User: The target is 2-amino-4-hydroxy-6-hydroxymethyldihydropteridine pyrophosphokinase from Epsilonproteobacteria.

Target sequence: MAVLRKRIGPGLTLLRTELFPCRLPAQTLRRGEREAWIGIGGNLGDVPRRFEHLRHALARSSGIRVLECSPILINPPFGYLEQPDFYNAVLRIATTLSPMELLRRLQGIERRFGRVRTFKDAPRTLDLDILFYGEQRVDLPDLQIPHPHWQDRDSVRLPLSWMRSRLPLRAIRKLKRRRGEADTAP

Starting minibinder: QGSRPFIKSQLKKIRSYLENYKNDDSKKIEKEVEKIKKEKDLKEMKKKFLELLKEYQKYVDSVLDE

Expert: All structures here, and all judgments of whether binding rises, falls or holds, are computed rather than measured.

User: In the first trial, do the replacements Y56S and V60L leave the binder's affinity intact?

Expert: No, predicted affinity drops. In the binder's third helix, Tyr56 hydrogen-bonds to the backbone of target Gly114, while Val60 rests against target Phe113 and Gly114. The variant cannot be placed reliably. Serine may be too short or leucine too bulky, but their effects cannot be separated. The starting sequence remains the working design.

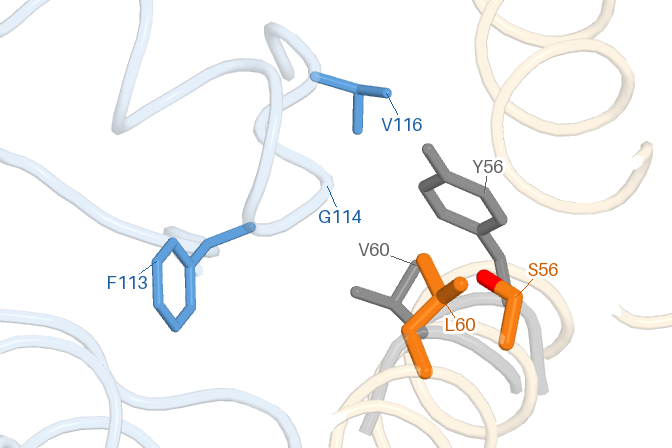
Y56S and V60L near target Phe113, Gly114 and Val116, with old side chains gray, new ones orange and target residues blue. Only one of the repeated predictions is pictured each time, with dashes for its possible hydrogen bonds; the text follows the consensus of the predictions, so the two can differ.

User: Weaker or stronger: the binder with F49W and Y56D?

Expert: Much weaker, by prediction. Binder Phe49, also in the third helix, normally touches target Phe119. Tryptophan needs more room, and aspartate at 56 puts a charge where a ring covered target Gly114. Either could be responsible, and no dependable bound structure emerges.

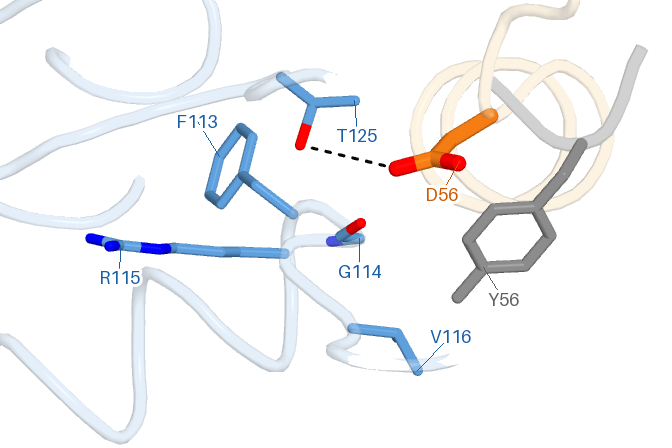
Y56D beside target Phe113, Gly114, Arg115, Val116 and Thr125.

User: I need a binder at least as good as the working design. Does V60F clear that bar?

Expert: No, it is predicted to fall far short. The model finds no convincing way to dock it. Binder Val60 lies against target Phe113 and Gly114, and since glycine has no side chain, the helix comes close to the target's backbone. A phenyl ring probably does not fit.

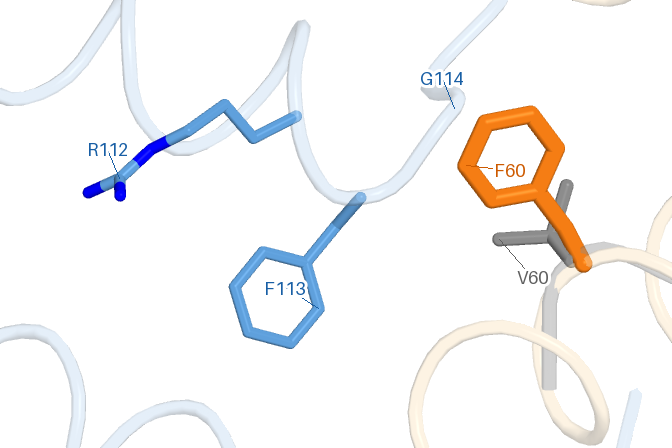
V60F near target Arg112, Phe113 and Gly114.

User: Tag the variant carrying Y17R and D61N as better, worse or a tie.

Expert: Far worse in the predictions, with an uncertain binding position. Tyr17, in the binder's first helix, lies against target Arg112 and Gly114 and hydrogen-bonds to the Arg112 backbone. Binder Asp61, in the third helix, forms a salt bridge with target Arg50. The pair removes a ring and a negative charge while bringing a positive charge to an arginine-rich surface, all plausible costs.

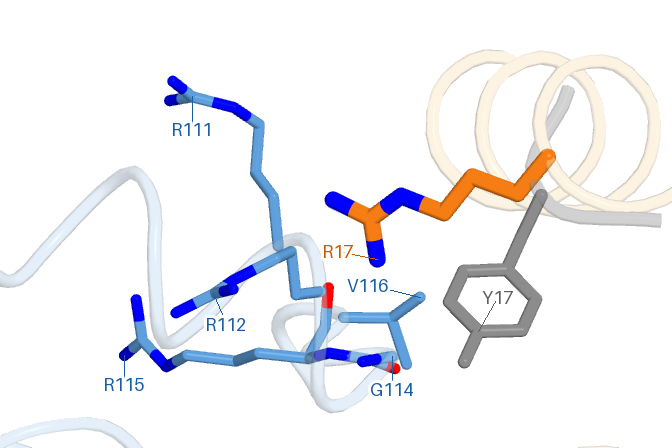
Y17R, overlaid on the earlier design's pose, near target Arg111, Arg112, Gly114 and Val116.

User: Does affinity survive Q1R together with Y17D?

Expert: No, computed affinity drops sharply, and the variant has no trustworthy placement. Binder Gln1 only grazes target Phe119, so losing Tyr17 is the likelier cause, though that is not isolated. Aspartate might seem suited to the nearby target arginines, but it is too short to copy the tyrosine's packing and backbone bond.

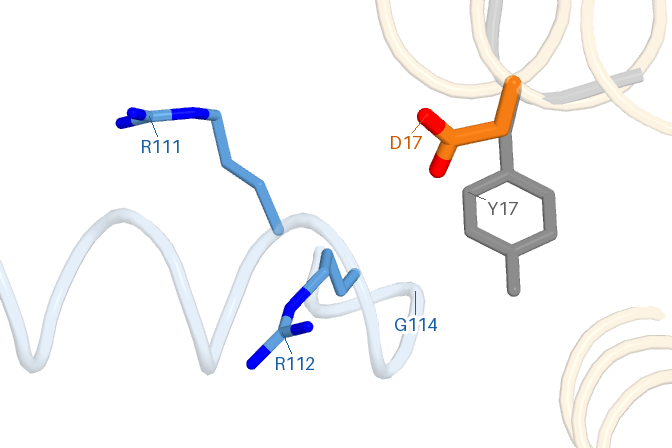
Y17D, superimposed on the earlier design's pose, near target Arg111, Arg112 and Gly114.

User: Is the binder weaker or stronger with Q57M?

Expert: Much stronger, as modelled. Gln57, in the binder's third helix, sits against target Leu44, Arg50 and Thr125, and methionine touches the same residues. The gain probably comes from chemistry: a polar amide with no hydrogen bond to the target gives way to a flexible, nonpolar chain that suits the leucine and the carbon portions of its neighbors. Q57M enters the working design.

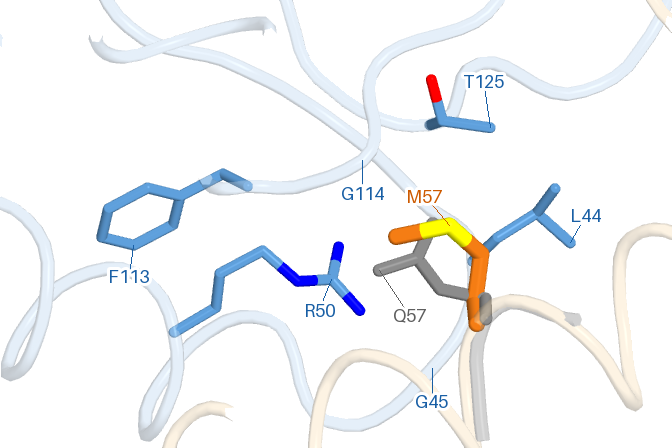
Q57M among target Leu44, Gly45, Arg50, Phe113 and Thr125.

User: Does a variant with Y21E and F49N at least match the working design?

Expert: No, its predicted binding falls well short. Binder Tyr21, in a loop, brushes target Arg112, and binder Phe49 meets target Phe119. Trading Phe49 for a small polar residue could cost that contact or loosen the binder's own fold, but Y21E may contribute, and the complex is too uncertain to tell.

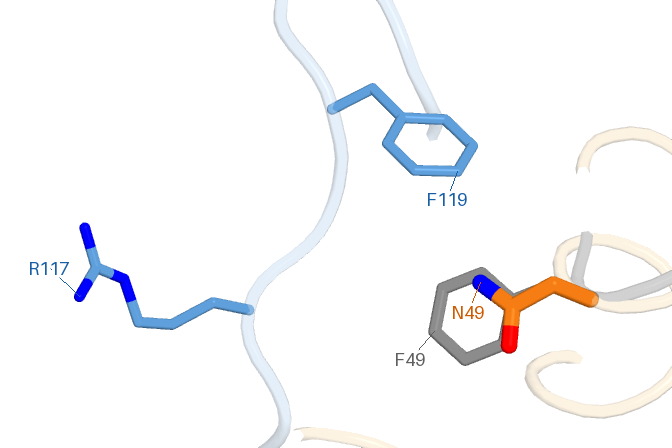
F49N, laid over the earlier design's pose, near target Arg117 and Phe119.

User: Better, worse or a tie: Y17F with L64Y?

Expert: Worse, according to the model. Binder Phe17 still touches target Gly114 but loses the packing and backbone bond at Arg112. In the third helix, binder Tyr64 keeps leucine's contacts with target His53 and Phe113 and adds hydrogen bonds to His53 and the Arg112 backbone. Binder Asp61 also gains contact with target Asp46. Either these additions fail to repay the loss at 17, or the larger residue at 64 has its own cost.

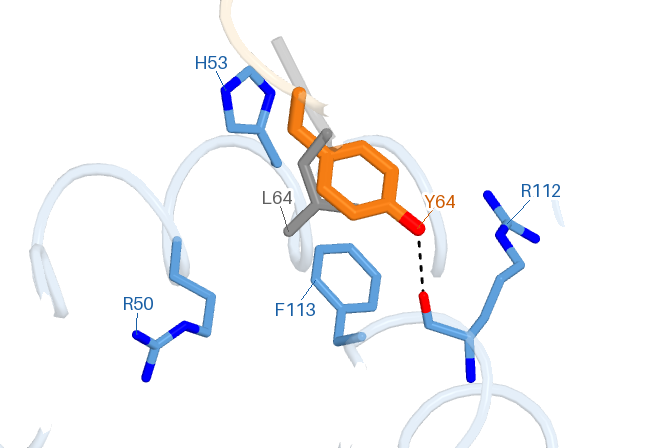
L64Y beside target Arg50, His53, Arg112 and Phe113.

User: Does M57I preserve affinity?

Expert: No, predicted affinity falls steeply. Isoleucine still touches target Leu44, Arg50 and Thr125, but a hydrogen bond the working design makes from binder Asp61 to the backbone of target Asp46 disappears. Being nonpolar is apparently not enough. Isoleucine branches close to the backbone and may shift the helix where methionine can bend to fit.

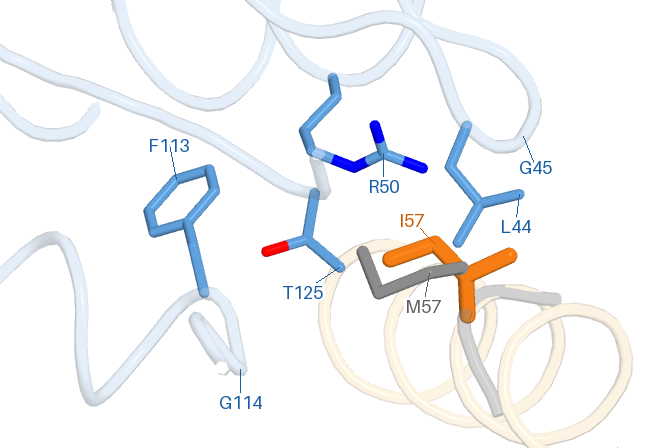
M57I facing target Leu44, Gly45, Arg50, Phe113 and Thr125.

User: Weaker or stronger with Y56F?

Expert: Weaker, in the calculation. The binder's ring still covers target Gly114, but without the hydroxyl it cannot hydrogen-bond to that residue's backbone. As nothing else is replaced, this is good evidence that the bond matters.

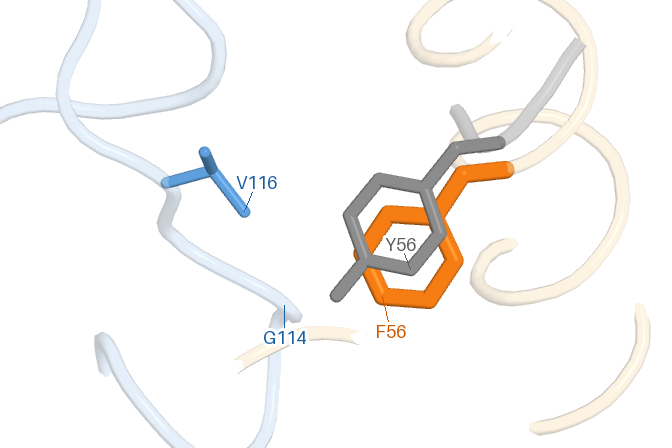
Y56F near target Gly114 and Val116.

User: Is the Q10I variant at least as good as the working design?

Expert: No, it is expected to bind far less well. Gln10, in the binder's first helix, lies along target Arg117 and hydrogen-bonds to its backbone. Isoleucine cannot make that bond and touches target Val116 and Phe119 instead. Binder Ile7 and Lys46 also lose hold of Phe119, and binder Ile14 of Val116, suggesting that the polar link keeps this target loop in register.

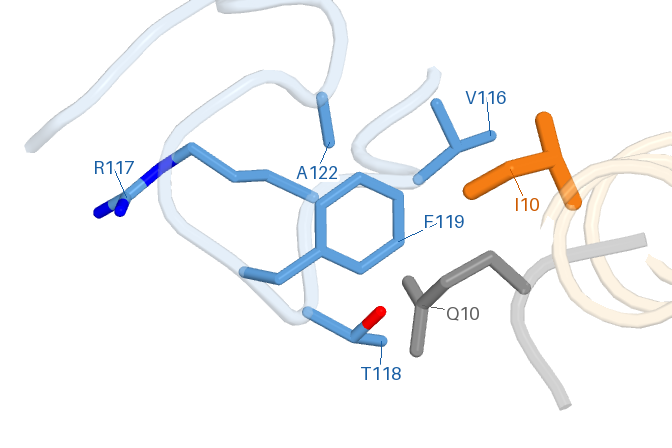
Q10I beside target Val116, Arg117, Thr118 and Phe119.

User: How would you tag F6S with M57Q: better, worse or a tie?

Expert: Far worse, by prediction. Phe6, in the binder's first helix, spreads across target Arg117, Thr118 and Phe119, whereas serine makes no lasting contact. Gln57 keeps methionine's neighbors, but binder Asp61 loses its bond to the target Asp46 backbone, while binder Phe49 picks up target Thr118. Undoing Q57M could explain much of the drop, so the share due to F6S is unknown.

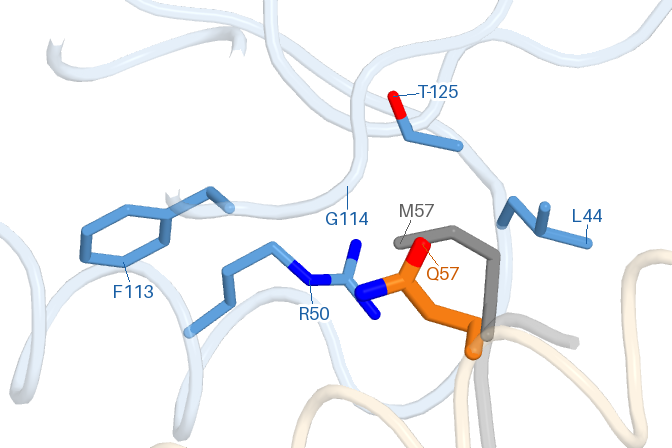
M57Q among target Leu44, Arg50, Phe113 and Thr125.

User: Do Q1M and G2P leave affinity intact?

Expert: Predicted affinity actually increases. The binder's original Gln1 and Gly2 only skim target Phe119. Met1 finds no stable contact, but Pro2 settles against that ring, while binder Ile7 lets go of it. Proline offers a nonpolar surface and stiffens the chain, which may explain the gain, although neither replacement is tested alone. Both join the working design.

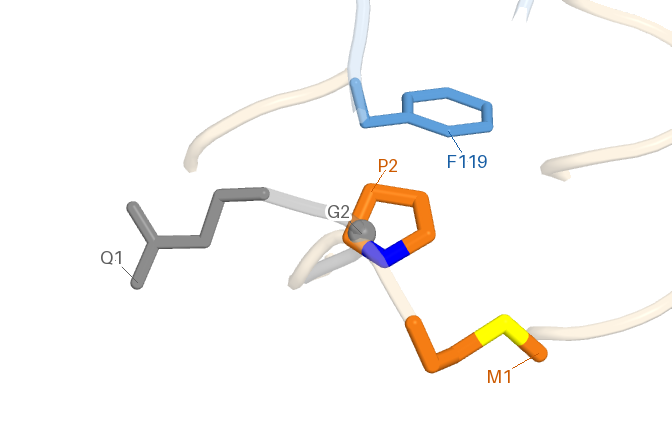
Q1M and G2P near target Phe119.

User: Does Q10E make the binder weaker or stronger?

Expert: Neither, as computed. Glutamate has nearly glutamine's shape and keeps the packing and backbone bond at target Arg117. It adds a salt bridge to that arginine, and binder Leu53 gains contact with target Val116. However, binder Lys13 now lies near Arg117, and repulsion between them may cancel the benefit. The working design keeps Gln10.

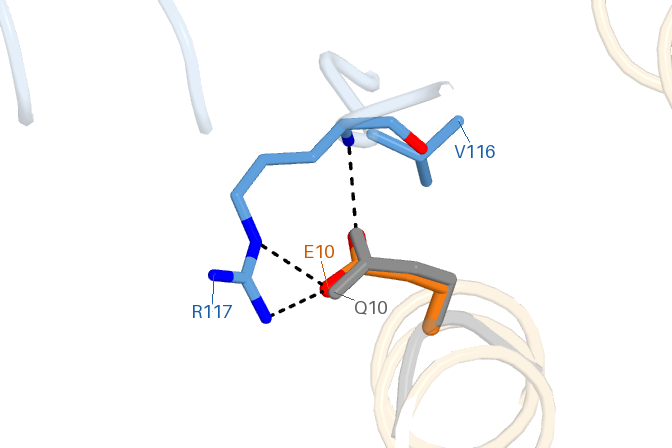
Q10E beside target Val116 and Arg117.

User: With the working design as the bar, does Y21N plus K46V clear it?

Expert: Yes, and it is predicted to surpass it. Binder Tyr21 rests on target Arg112 in the working design, and asparagine gives up that contact. In the third helix, Val46 touches target Phe119 as Lys46 did, and binder Asp61 gains packing against target Asp46. A compact nonpolar residue may suit Phe119 better than a charged one, but the credit belongs to the pair. Both are carried forward.

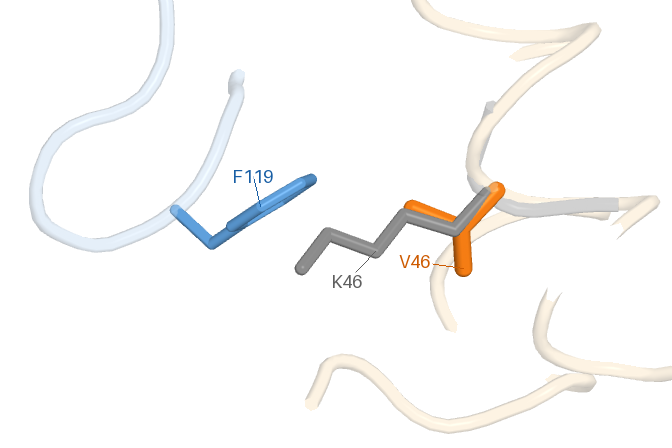
K46V next to target Phe119.

User: Is Y17W with D61I better, worse or a tie?

Expert: Far worse in the model, which cannot settle on a bound arrangement. Binder Trp17 is bulkier than tyrosine and lacks the hydroxyl to reach the target Arg112 backbone. Binder Ile61 can reproduce neither aspartate's salt bridge to target Arg50 nor its bond to the Asp46 backbone. Either change could account for the loss.

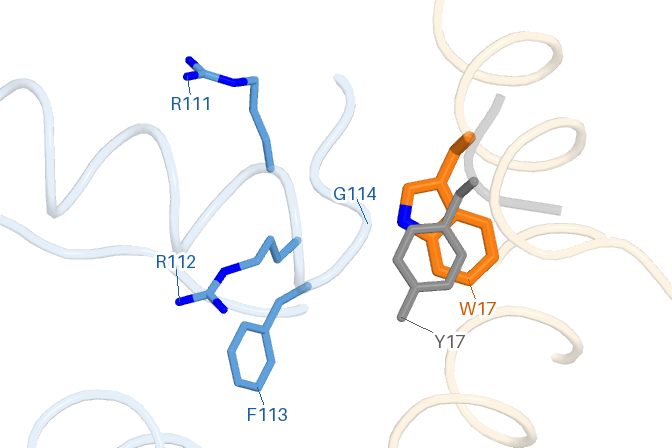
Y17W near target Arg111, Arg112, Phe113 and Gly114.

User: Is affinity intact after S9E and K28R?

Expert: Yes, predicted affinity is about the same. Position 9 in the binder's first helix and position 28 in its second make no persistent contact with the target before or after, which probably explains the tolerance. Neither replacement is kept.

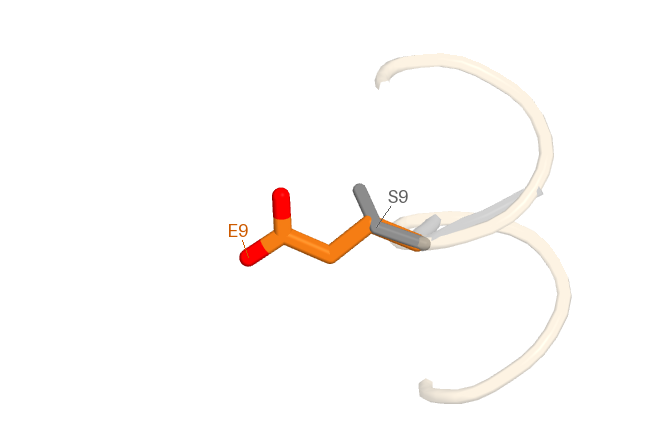
S9E, with no target residue close enough to be drawn.

User: Weaker or stronger: the binder with M57W?

Expert: Much weaker, by prediction, with no reliable docking. Binder Met57 fits among target Leu44, Arg50 and Thr125, and tryptophan's rigid double ring is probably too large for that space. Together with glutamine and isoleucine, it suggests a site that is selective for both shape and polarity.

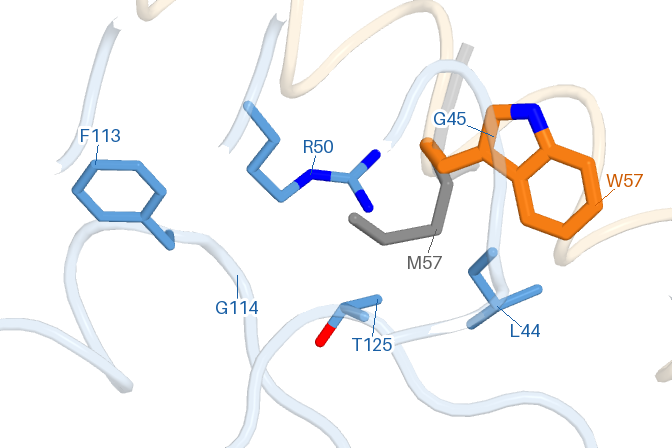
M57W facing target Leu44, Gly45, Arg50, Phe113 and Thr125.

User: Which design comes out best overall?

Expert: The working design carrying Q1M, G2P, Y21N, K46V and Q57M. It is predicted to bind far better than the start, and its interface is modelled with confidence.

Final sequence: MPSRPFIKSQLKKIRSYLENNKNDDSKKIEKEVEKIKKEKDLKEMVKKFLELLKEYMKYVDSVLDE

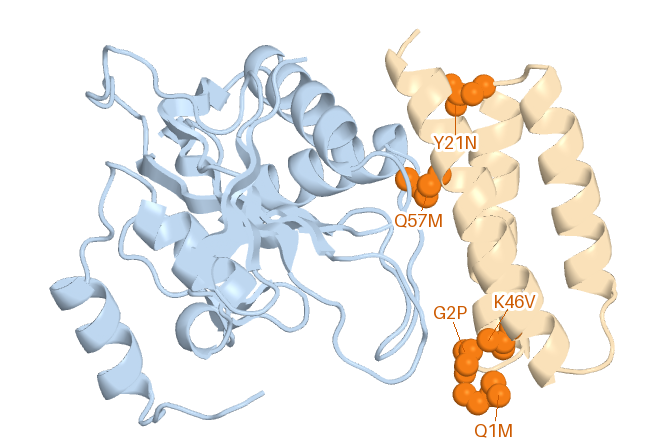
The whole final complex, with the target pale blue, the binder pale orange and side chains that differ from the start shown as orange spheres.

User: What does this target want from a binder?

Expert: The predictions favor a slender, flexible, nonpolar side chain at binder position 57, against target Leu44, Arg50 and Thr125. Methionine does best among those tried.

They also favor hydrogen bonds to the target's backbone: binder Tyr56 to Gly114, glutamine or glutamate at binder position 10 to Arg117, and binder Tyr17 to Arg112. Single replacements support the first two, while Tyr17 is only changed in pairs.

Around target Phe119, the best design offers nonpolar Pro2, Val46 and Leu50, with binder Phe6 on neighboring Arg117 and Thr118. Toward the end of the third helix, it places Leu64 against target His53 and Phe113, and pairs Asp61 and Asp65 with target Arg50 and Arg49. None of these positions is tested alone.

The predictions argue against bulky rings at binder positions 57 and 60, isoleucine or glutamine at 57, and giving up a backbone hydrogen bond for nonpolar contact. An added salt bridge, like that from binder Glu10, need not improve predicted binding.